The starting design is an antibody Fv aimed at a YunG family protein from an unclassified Bradyrhizobium. Nothing here has been measured: every structure and every change in binding is a model's prediction.

The target: MSFDPDDVERTLQKVWSPSTARQWTERNPAAGQCNVTSLLIHELFGGELLKTPLPAGDHFYNRIDGKRYDFTARQFEQPIAYVDLPASRTEAELGATSDQLAELRDAFRRGHPAS

The starting Fv: VH: EVQLLQSGAELVRPGALVKLSCKASGFTYNNYLIHWVKQRPEQGLEWFGWILISYGYTIYDPKFQGKASITADTSSNTAYLQLSSLTSEDTAVYYCAGSPVDVTELGYWGQGTSVTVSS VL: DVLMTQTPLSLPVSLGDQASISCRSSQSTESSITLNFLEWYLQKPGQSPKLLIYKDSDRASGVPDRFSGSGSGTDFTLKISRVEAEDLGVYYCFQNLDSIYTFGGGTKLEIK

In silico complex, binder last:
Amino acid sequence: MSFDPDDVERTLQKVWSPSTARQWTERNPAAGQCNVTSLLIHELFGGELLKTPLPAGDHFYNRIDGKRYDFTARQFEQPIAYVDLPASRTEAELGATSDQLAELRDAFRRGHPAS
Amino acid sequence: EVQLLQSGAELVRPGALVKLSCKASGFTYNNYLIHWVKQRPEQGLEWFGWILISYGYTIYDPKFQGKASITADTSSNTAYLQLSSLTSEDTAVYYCAGSPVDVTELGYWGQGTSVTVSS
Amino acid sequence: DVLMTQTPLSLPVSLGDQASISCRSSQSTESSITLNFLEWYLQKPGQSPKLLIYKDSDRASGVPDRFSGSGSGTDFTLKISRVEAEDLGVYYCFQNLDSIYTFGGGTKLEIK
């Protein structure tokens, strides 16, 4: 699967649901999605997991081909000060269940254009 | 209320090394950035790096790598700026400024430390 | 790296005038994945810089409504609708891209 960040972002907006994170709302579909989303993007496209330790908890996102991608950035009302700490899969899994990740994976593959 | 208290003025010789401090208090969250900003006499502000205090993790403007070394002592909430191989170009006021990681703006500034390099 | 160009370098005004200060970034602050915003700082003579505007247009606490910020992408403007004596000093734009922060060169607001 080739990495196209615009297609990935469009697909994620459509497939995030309460089943991928319970914080989901129609007005903020990215809410609570950073753990499952960063894990899925890492599985599909490789690269590195990154984090920024926010007061509400660690915020996870990705580096792919040397560039930062935070597909769940829209959940924030204002930009955060990304510090790009290295993160492990184990850390990101603390805030995601295997059922949530499996649901996102399946929905993403159904919704993502084949290229 | 957040306060940043900087160490006192320094008068040093060319080629010397100086270490400045910035003690933070009043942050309600352990993960915050301390930025360092240089201002030469009658010149503008130059940002050159930050440290994430609790992790000791730093980012530098590449132009200042090798000149500046930023460190922290998490137990005292103190960031340090070490300047090496001093020249007259290093004569400046050095500010620290702070922000929590959930915002980007520098809302908290120290009073500045004057460094004078003279022969 | 990002270059921030401010114009003018010096802005002489009479009290009560409108003032306008421009800032141009060499790279867009809007990424496809994140939004990075421009900030404005004021440094009065003999003082530390203070936050004036953040998030392109939001006034920091205690900043009068005669200050307004606007712009997006690469071009930003700070306006002061009626300059008062306490507004004199040097104004800096400032932004973050990829965890690197950059100040503009500054604009000195002074009485003509």
């Amino acid at each position: 699967m080739s990495f196209d960040p615009d297609d990935v972002e469009r697909t994620l907006q459509k497939v995030w649901s309460p089943s991928t994170a319970r914080q989901w709302t129609e007005r903020n579909p990215a809410a609570g999605q950073c753990n499952v989303t960063s894990l899925l993007i890492h599985e599909l496209f490789g690269g590195e997991l990154l984090k920024t330790p926010l007061p509400a908890g660690d915020h996870f996102y990705n580096r792919i081909d040397g560039k930062r991608y935070d597909f769940t950035a829209r959940q924030f009302e204002q930009p955060i000060a990304y510090v790009d700490l290295p993160a492990s899969r184990t850390e990101a899994e603390l805030g995601a269940t295997s059922d949530q990740l499996a649901e996102l994976r399946d929905a993403f593959r159904r919704g993502h254009p084949a290229s | 209320e957040v306060q940043l208290l900087q160490s006192g003025a320094e008068l040093v010789r060319p080629g010397a090394l100086v270490k400045l401090s910035c003690k933070a208090s009043g942050f309600t969250y352990n993960n915050y950035l301390i930025h360092w900003v240089k201002q030469r006499p009658e010149q503008g502000l130059e940002w050159f790096g930050w440290i994430l205090i609790s992790y000791g993790y730093t980012i530098y403007d590449p132009k200042f790598q090798g000149k500046a070394s930023i460190t922290a002592d998490t137990s005292s909430n103190t960031a340090y700026l070490q300047l090496s191989s001093l020249t007259s170009e290093d004569t400046a006021v050095y500010y620290c400024a702070g922000s929590p990681v959930d915002v980007t703006e520098l809302g908290y500034w120290g009073q500045g430390t004057s460094v004078t390099v003279s022969s | 790296d990002v270059l921030m160009t401010q114009t003018p370098l010096s802005l002489p005004v009479s009290l009560g005038d409108q003032a306008s200060i421009s800032c141009r970034s060499s790279q867009s602050t809007e990424s496809s994945i994140t939004l990075n915003f421009l900030e404005w700082y004021l440094q009065k003579p003999g003082q530390s810089p203070k936050l004036l505007i953040y998030k392109d247009s939001d006034r920091a606490s205690g900043v009068p409504d005669r200050f307004s910020g606007s712009g997006s992408g690469t071009d930003f403007t700070l306006k002061i609708s009626r300059v008062e004596a306490e507004d004199l000093g040097v104004y800096y734009c400032f932004q973050n891209l990829d965890s690197i922060y950059t100040f503009g060169g500054g604009t000195k607001l002074e009485i003509k």

Residues are numbered sequentially along each chain, not by an antibody scheme.

The heavy chain covers a largely nonpolar surface. Its Tyr29 lies along the target's Pro53, Leu54 and Pro55, while its Leu33, Trp50 and Leu52 gather around target Val83, and its Tyr55 and Tyr57 meet target Leu85. Heavy-chain Val101 makes a backbone hydrogen bond with target Ala81. The light chain sits alongside, reaching target residues that include Arg68, Glu77 and Pro79. Each trial alters the best design so far, the incumbent.

## Trial 1: A lysine, a ring and a longer acid

After heavy-chain Tyr29Lys and Leu33Tyr, plus light-chain Asp98Glu, does the Fv bind more or less avidly? Far less avidly, the model predicts.

Tyr29 had hydrogen-bonded to the backbone of target Pro53 and Leu54, Leu33 had rested on target Val83, and Asp98 had only grazed target Arg68. The variant has no reliable pose. A charge beside prolines or a bulky ring beside valine could be unwelcome, but the effects can't be separated.

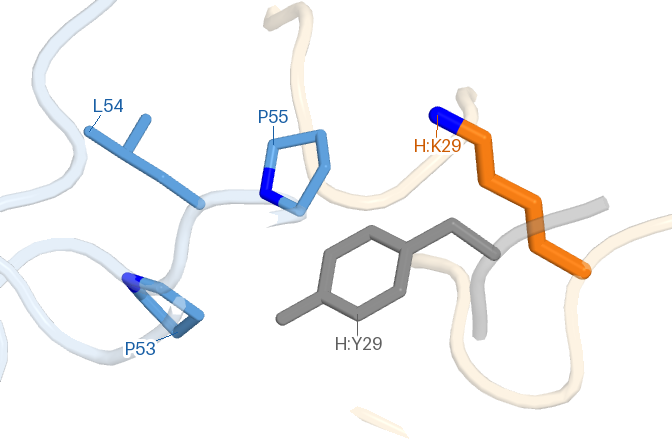
Heavy-chain Tyr29Lys beside target Pro53, Leu54 and Pro55, with the old side chain gray, the new one orange and the target blue. Only one of the repeated predictions is pictured each time, with dashes for its possible hydrogen bonds; the discussion ignores those that don't recur across predictions.

## Trial 2: Two changes in CDR-H2

How does binding shift with heavy-chain Leu52Met and Tyr55Lys? The prediction shifts downward.

Met52 meets target Pro53 instead of Val83, and Lys55 finds no steady partner where tyrosine had covered target Pro53 and Leu85. The Fv repositions, bringing heavy-chain Trp50 and Ile59 onto Leu85 but breaking Tyr29's hydrogen bonds. Flexible side chains may hold this nonpolar patch less well.

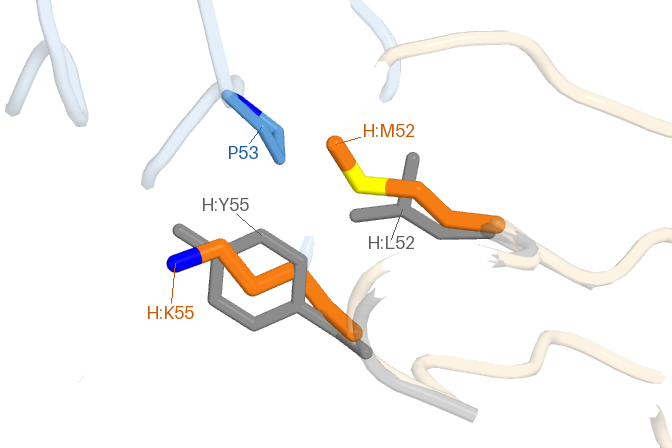
Heavy-chain Leu52Met and Tyr55Lys near target Pro53, with the old binder laid onto the new pose.

## Trial 3: CDR-H1 and CDR-L3

Are heavy-chain Tyr29Phe and Leu33Met, with light-chain Tyr101Ser, bad news for binding? Yes, very bad news, by prediction.

Phe29 lacks tyrosine's hydroxyl, Met33 replaces a branched side chain at target Val83, and Ser101 removes a ring that only brushed target Ala81. The model cannot place this variant with confidence, so there are no new contacts to explain the drop.

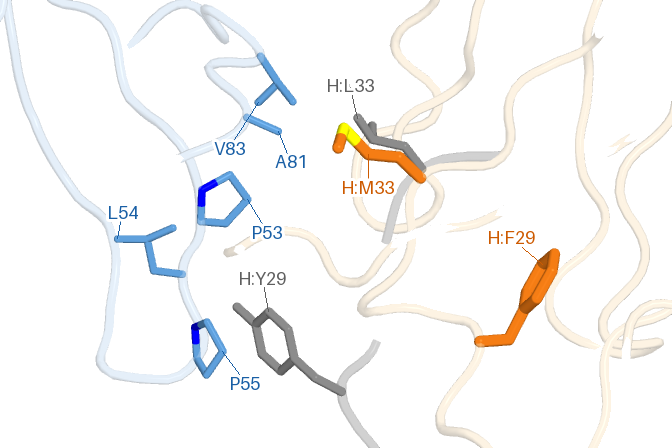
Heavy-chain Tyr29Phe and Leu33Met, laid onto the earlier design's pose beside target Pro53, Leu54, Pro55, Ala81 and Val83.

## Trial 4: Across the light chain

Say we engineer in light-chain Thr34Ala, Lys55Ile and Tyr101Phe: gain, loss or no real change? A large predicted loss.

Lys55 had hydrogen-bonded to the backbone of target Glu77 and leaned on Gln78. Isoleucine cannot make that bond and settles against target Pro79. Ala34 and Phe101 lose their predecessors' faint contacts, and light-chain Ser99 lets go of target Arg68. Losing polar anchors is a plausible cause.

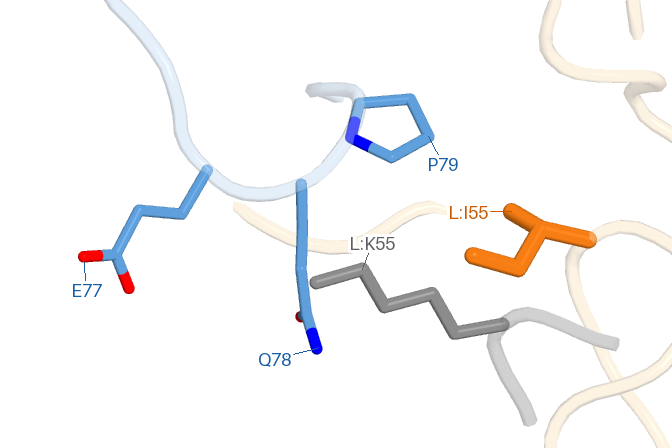
Light-chain Lys55Ile beside target Glu77, Gln78 and Pro79.

## Trial 5: An isomer and an aromatic

With heavy-chain Leu52Ile and light-chain Asp98Tyr, is binding more or less avid? Much less, the model suggests.

No dependable pose emerges. Isoleucine branches closer to the backbone than leucine and might fit poorly against target Val83, while tyrosine removes a negative charge near target Arg68. Either could matter.

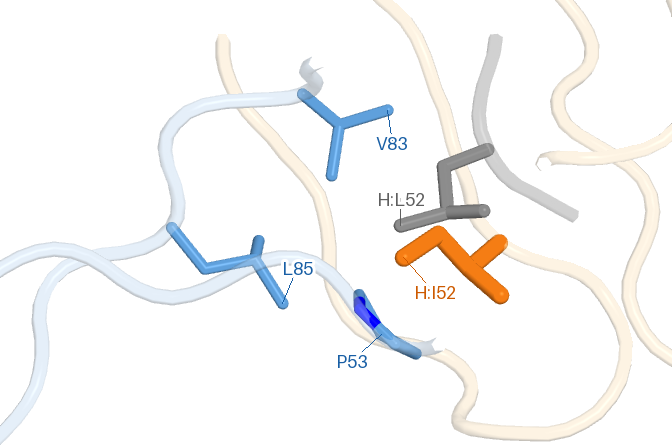
Heavy-chain Leu52Ile near target Pro53, Val83 and Leu85.

## Trial 6: Two tyrosines shrink

Does binding shift with heavy-chain Tyr29Ser and Tyr57Val, plus light-chain Asp98Glu? Its predicted strength stays about the same, and the incumbent remains.

Ser29 and Glu98 have no steady hold on the target, while Val57 still touches target Leu85. New contacts may compensate: heavy-chain Val103 and Glu105 reach target Gln78, and light-chain Ser32 bonds through its backbone to target Arg74. Tyr29 looks less essential than its contacts imply.

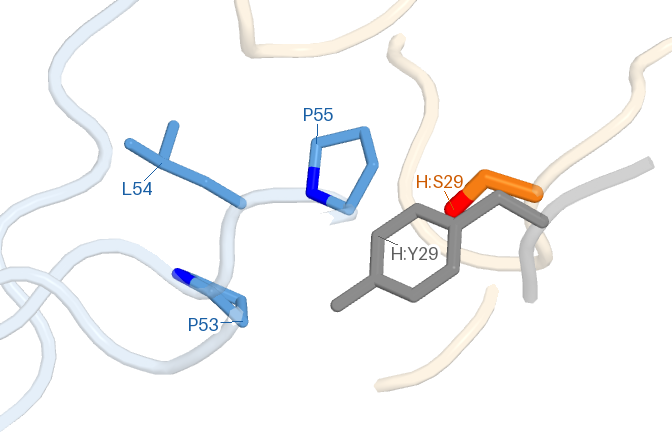
Heavy-chain Tyr29Ser beside target Pro53, Leu54 and Pro55.

## Trial 7: One tyrosine out, another in

Do heavy-chain Tyr57Lys and light-chain Leu35Tyr spell bad news for binding? No, the forecast is good news, and both carry forward in a new incumbent.

Lys57 keeps the contact with target Leu85 and adds hydrogen bonds to the backbone of target Val83 and Asp84. Lysine suits such a spot, with a hydrocarbon stem for packing and an amino tip for carbonyl oxygens. Tyr35, like the leucine, only skims target Pro79, and heavy-chain Val103 and Glu105 again reach target Gln78. Lys57 is the tempting explanation, but it isn't tested alone.

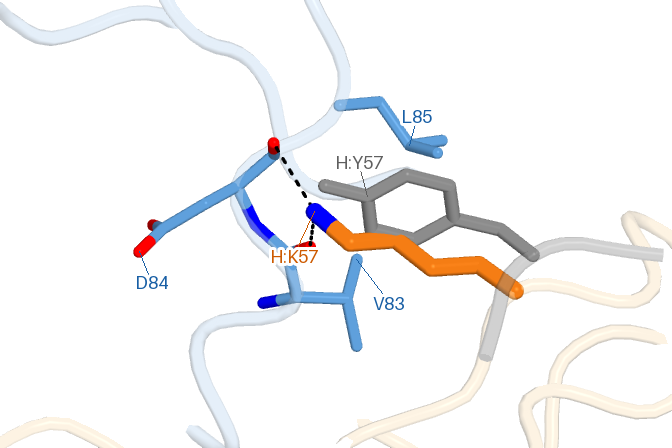
Heavy-chain Tyr57Lys beside target Val83, Asp84 and Leu85.

## Trial 8: The two CDR3 loops

Suppose we introduce heavy-chain Asp102Asn and light-chain Tyr101Ser: gain, loss or neither? A steep computed loss.

Asn102 rests on target Pro55 as aspartate did. Ser101 loses a marginal contact with target Ala81, and heavy-chain Glu105 no longer bonds to target Gln78. These small changes hardly explain the drop. Light-chain Tyr101 may support the loops, since every variant replacing it fares badly.

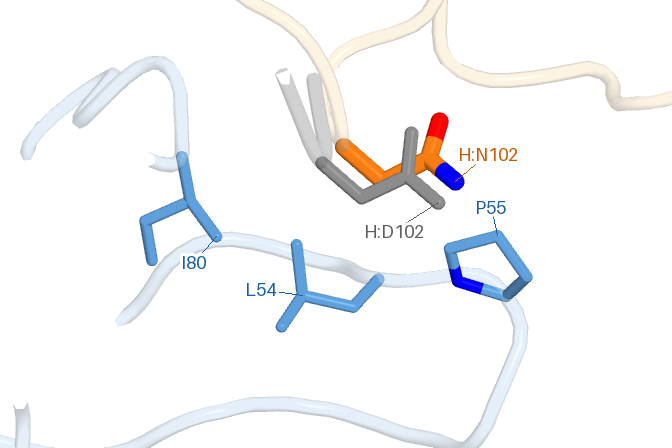
Heavy-chain Asp102Asn near target Leu54, Pro55 and Ile80.

## Trial 9: The two CDR1 loops

After heavy-chain Tyr29Phe and light-chain Ile33Met, does the Fv bind more or less avidly? Apparently neither; modelled binding is about level, so the incumbent stays.

Phe29 still covers target Leu54 and Pro55 without the hydrogen bonds. Met33 keeps target Tyr69 but gives up Glu9 and Phe71. Both positions seem to have some latitude, which points suspicion in trial 3 toward the other substitutions.

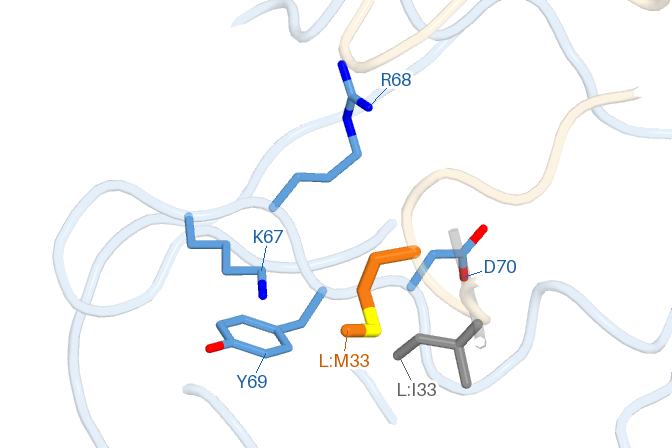
Light-chain Ile33Met near target Lys67, Arg68, Tyr69 and Asp70, with the old binder laid onto the new pose.

## Trial 10: CDR-H2 and CDR-H3

Which way does binding shift with heavy-chain Leu52Trp and Glu105Asn? Sharply downward, according to the model.

In the incumbent, Leu52 touches target Val83 and Leu85, and Glu105 hydrogen-bonds to target Gln78. Tryptophan may be too large for the first site and asparagine too short for the second, though no trustworthy pose is available to check.

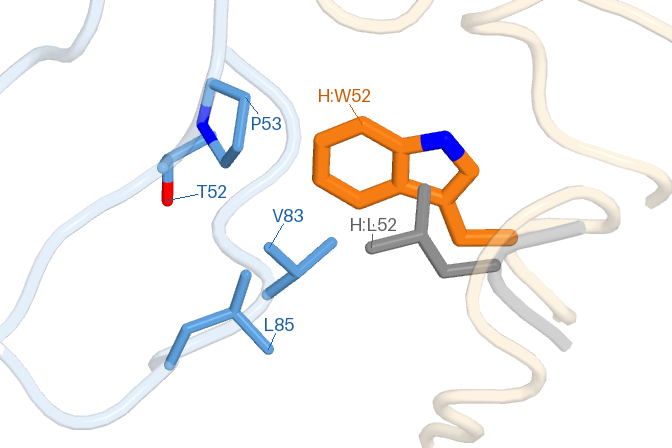
Heavy-chain Leu52Trp near target Thr52, Pro53, Val83 and Leu85.

## Trial 11: Around the target's Pro79

Are heavy-chain Thr104Val and Glu105Trp, with light-chain Phe37Tyr, bad news? No, predicted binding improves, and all three join the incumbent.

Val104 swaps threonine's hydroxyl for a methyl, keeps its contacts with target Pro79, Ile80 and Ala81, and adds a backbone-to-backbone hydrogen bond with Pro79. Trp105 lies against target Gln78 where glutamate had hydrogen-bonded, and Tyr37 keeps Pro79 while releasing Gln78. Light-chain Ile33 moves over to target Ala73 and Arg74. Together, the substitutions probably cover this mostly nonpolar loop more snugly.

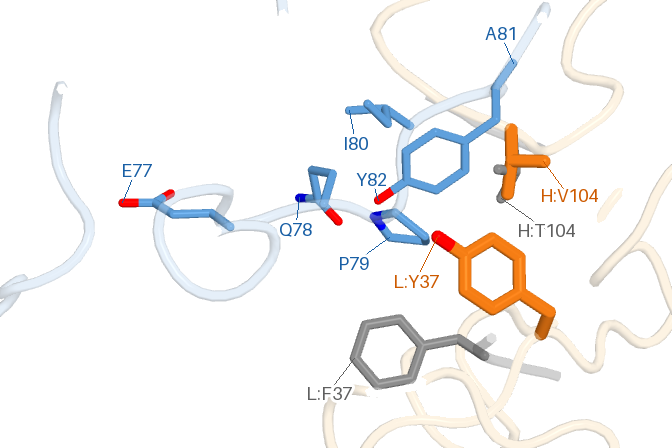
Heavy-chain Thr104Val and light-chain Phe37Tyr along the target's Glu77 to Tyr82 stretch.

## Trial 12: Two larger rings

Say we add heavy-chain Val101Trp and light-chain Ile33Tyr: gain, loss or little change? A heavy loss, the model says.

Val101 had nestled against target Thr52 and Leu54 while bonding to Ala81. Trp101 touches only target Pro55, and neighboring heavy-chain contacts with Pro53 and Pro55 fall away. Tyr33 reaches target Pro5, Asp6 and Glu9 and hydrogen-bonds to Asp6 and Arg74. New contacts at the edge apparently cannot offset a disturbed center.

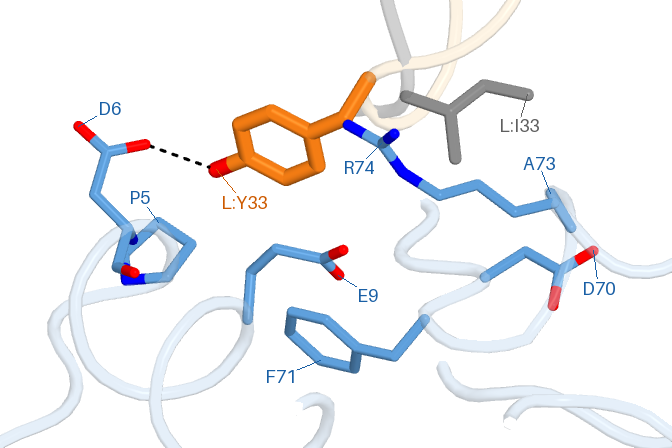
Light-chain Ile33Tyr among target Pro5, Asp6, Glu9, Asp70, Phe71, Ala73 and Arg74.

## Trial 13: An amide and an arginine

Following heavy-chain Leu52Asn and light-chain Tyr35Arg, is binding more or less avid? It is expected to be far less so.

Leu52 had been packed against target Val83 and Leu85, and Tyr35 against target Pro79. The variant's placement is too uncertain to read, but polar groups are plausibly a poor match for both surfaces.

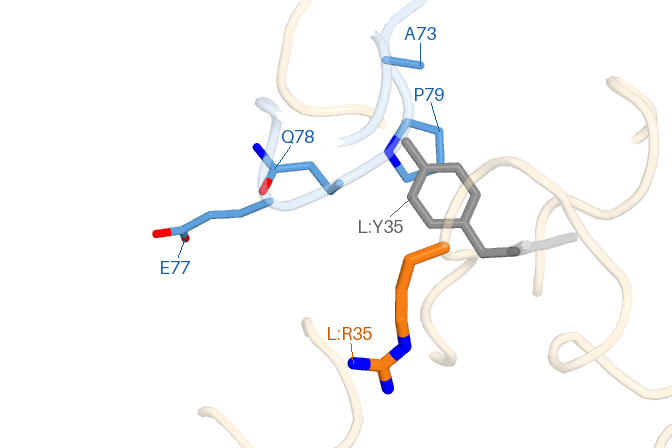
Light-chain Tyr35Arg near target Ala73, Glu77, Gln78 and Pro79.

## Trial 14: Revisiting two heavy-chain positions

How does binding shift with heavy-chain Lys57Leu and Val104Thr? Downward, in the prediction.

Leu57 still meets target Leu85 but cannot hydrogen-bond to Val83 and Asp84. Thr104 loses the backbone bond to target Pro79 and the contact with Ala81, and heavy-chain Leu52 slips off Leu85. This supports the value of Lys57 and Val104 without apportioning it.

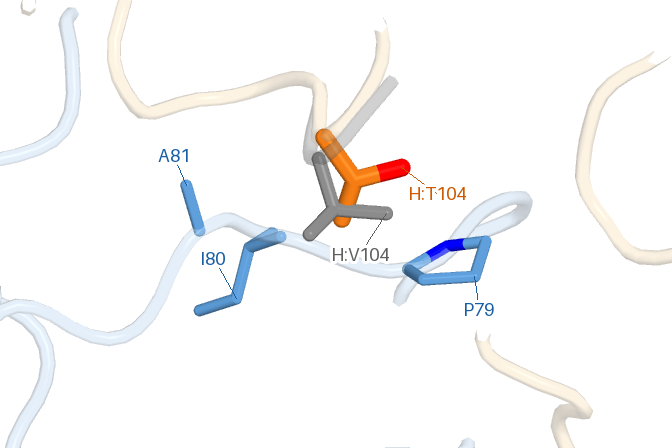
Heavy-chain Val104Thr beside target Pro79, Ile80 and Ala81.

## What the target favors

The best design comes from trial 11. It carries heavy-chain Tyr57Lys, Thr104Val and Glu105Trp with light-chain Leu35Tyr and Phe37Tyr. Its interface is confidently modelled, and it is predicted to bind far better than the start.

Its sequence: VH: EVQLLQSGAELVRPGALVKLSCKASGFTYNNYLIHWVKQRPEQGLEWFGWILISYGKTIYDPKFQGKASITADTSSNTAYLQLSSLTSEDTAVYYCAGSPVDVVWLGYWGQGTSVTVSS VL: DVLMTQTPLSLPVSLGDQASISCRSSQSTESSITYNYLEWYLQKPGQSPKLLIYKDSDRASGVPDRFSGSGSGTDFTLKISRVEAEDLGVYYCFQNLDSIYTFGGGTKLEIK

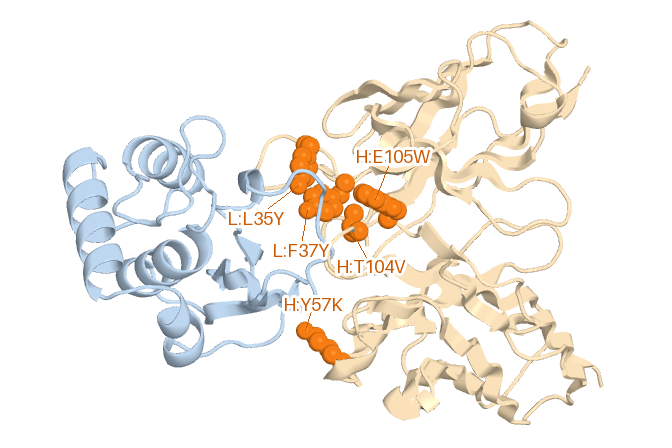
The final complex, with the target pale blue, the binder pale orange and side chains that differ from the start as orange spheres.

The predictions favor close nonpolar packing on the target's Pro53 to Pro55 and Gln78 to Leu85 stretches, secured by hydrogen bonds to their backbone. On the heavy chain, that means compact valines at 101 and 104, leucines at 33 and 52 against target Val83, rings at 55 and 105, and a lysine at 57 that both packs and donates hydrogen bonds. Heavy-chain position 29 is more forgiving.

On the light chain, they favor tyrosines at 35 and 37 against target Pro79, Lys55 for the backbone of target Glu77, and Asp98, which ends up in a salt bridge with target Arg68.

They disfavor extra bulk at heavy-chain 101, and replacing heavy-chain Leu33, heavy-chain Leu52 or light-chain Tyr101. Since substitutions always came in groups, these warnings are inferences rather than verdicts on single residues.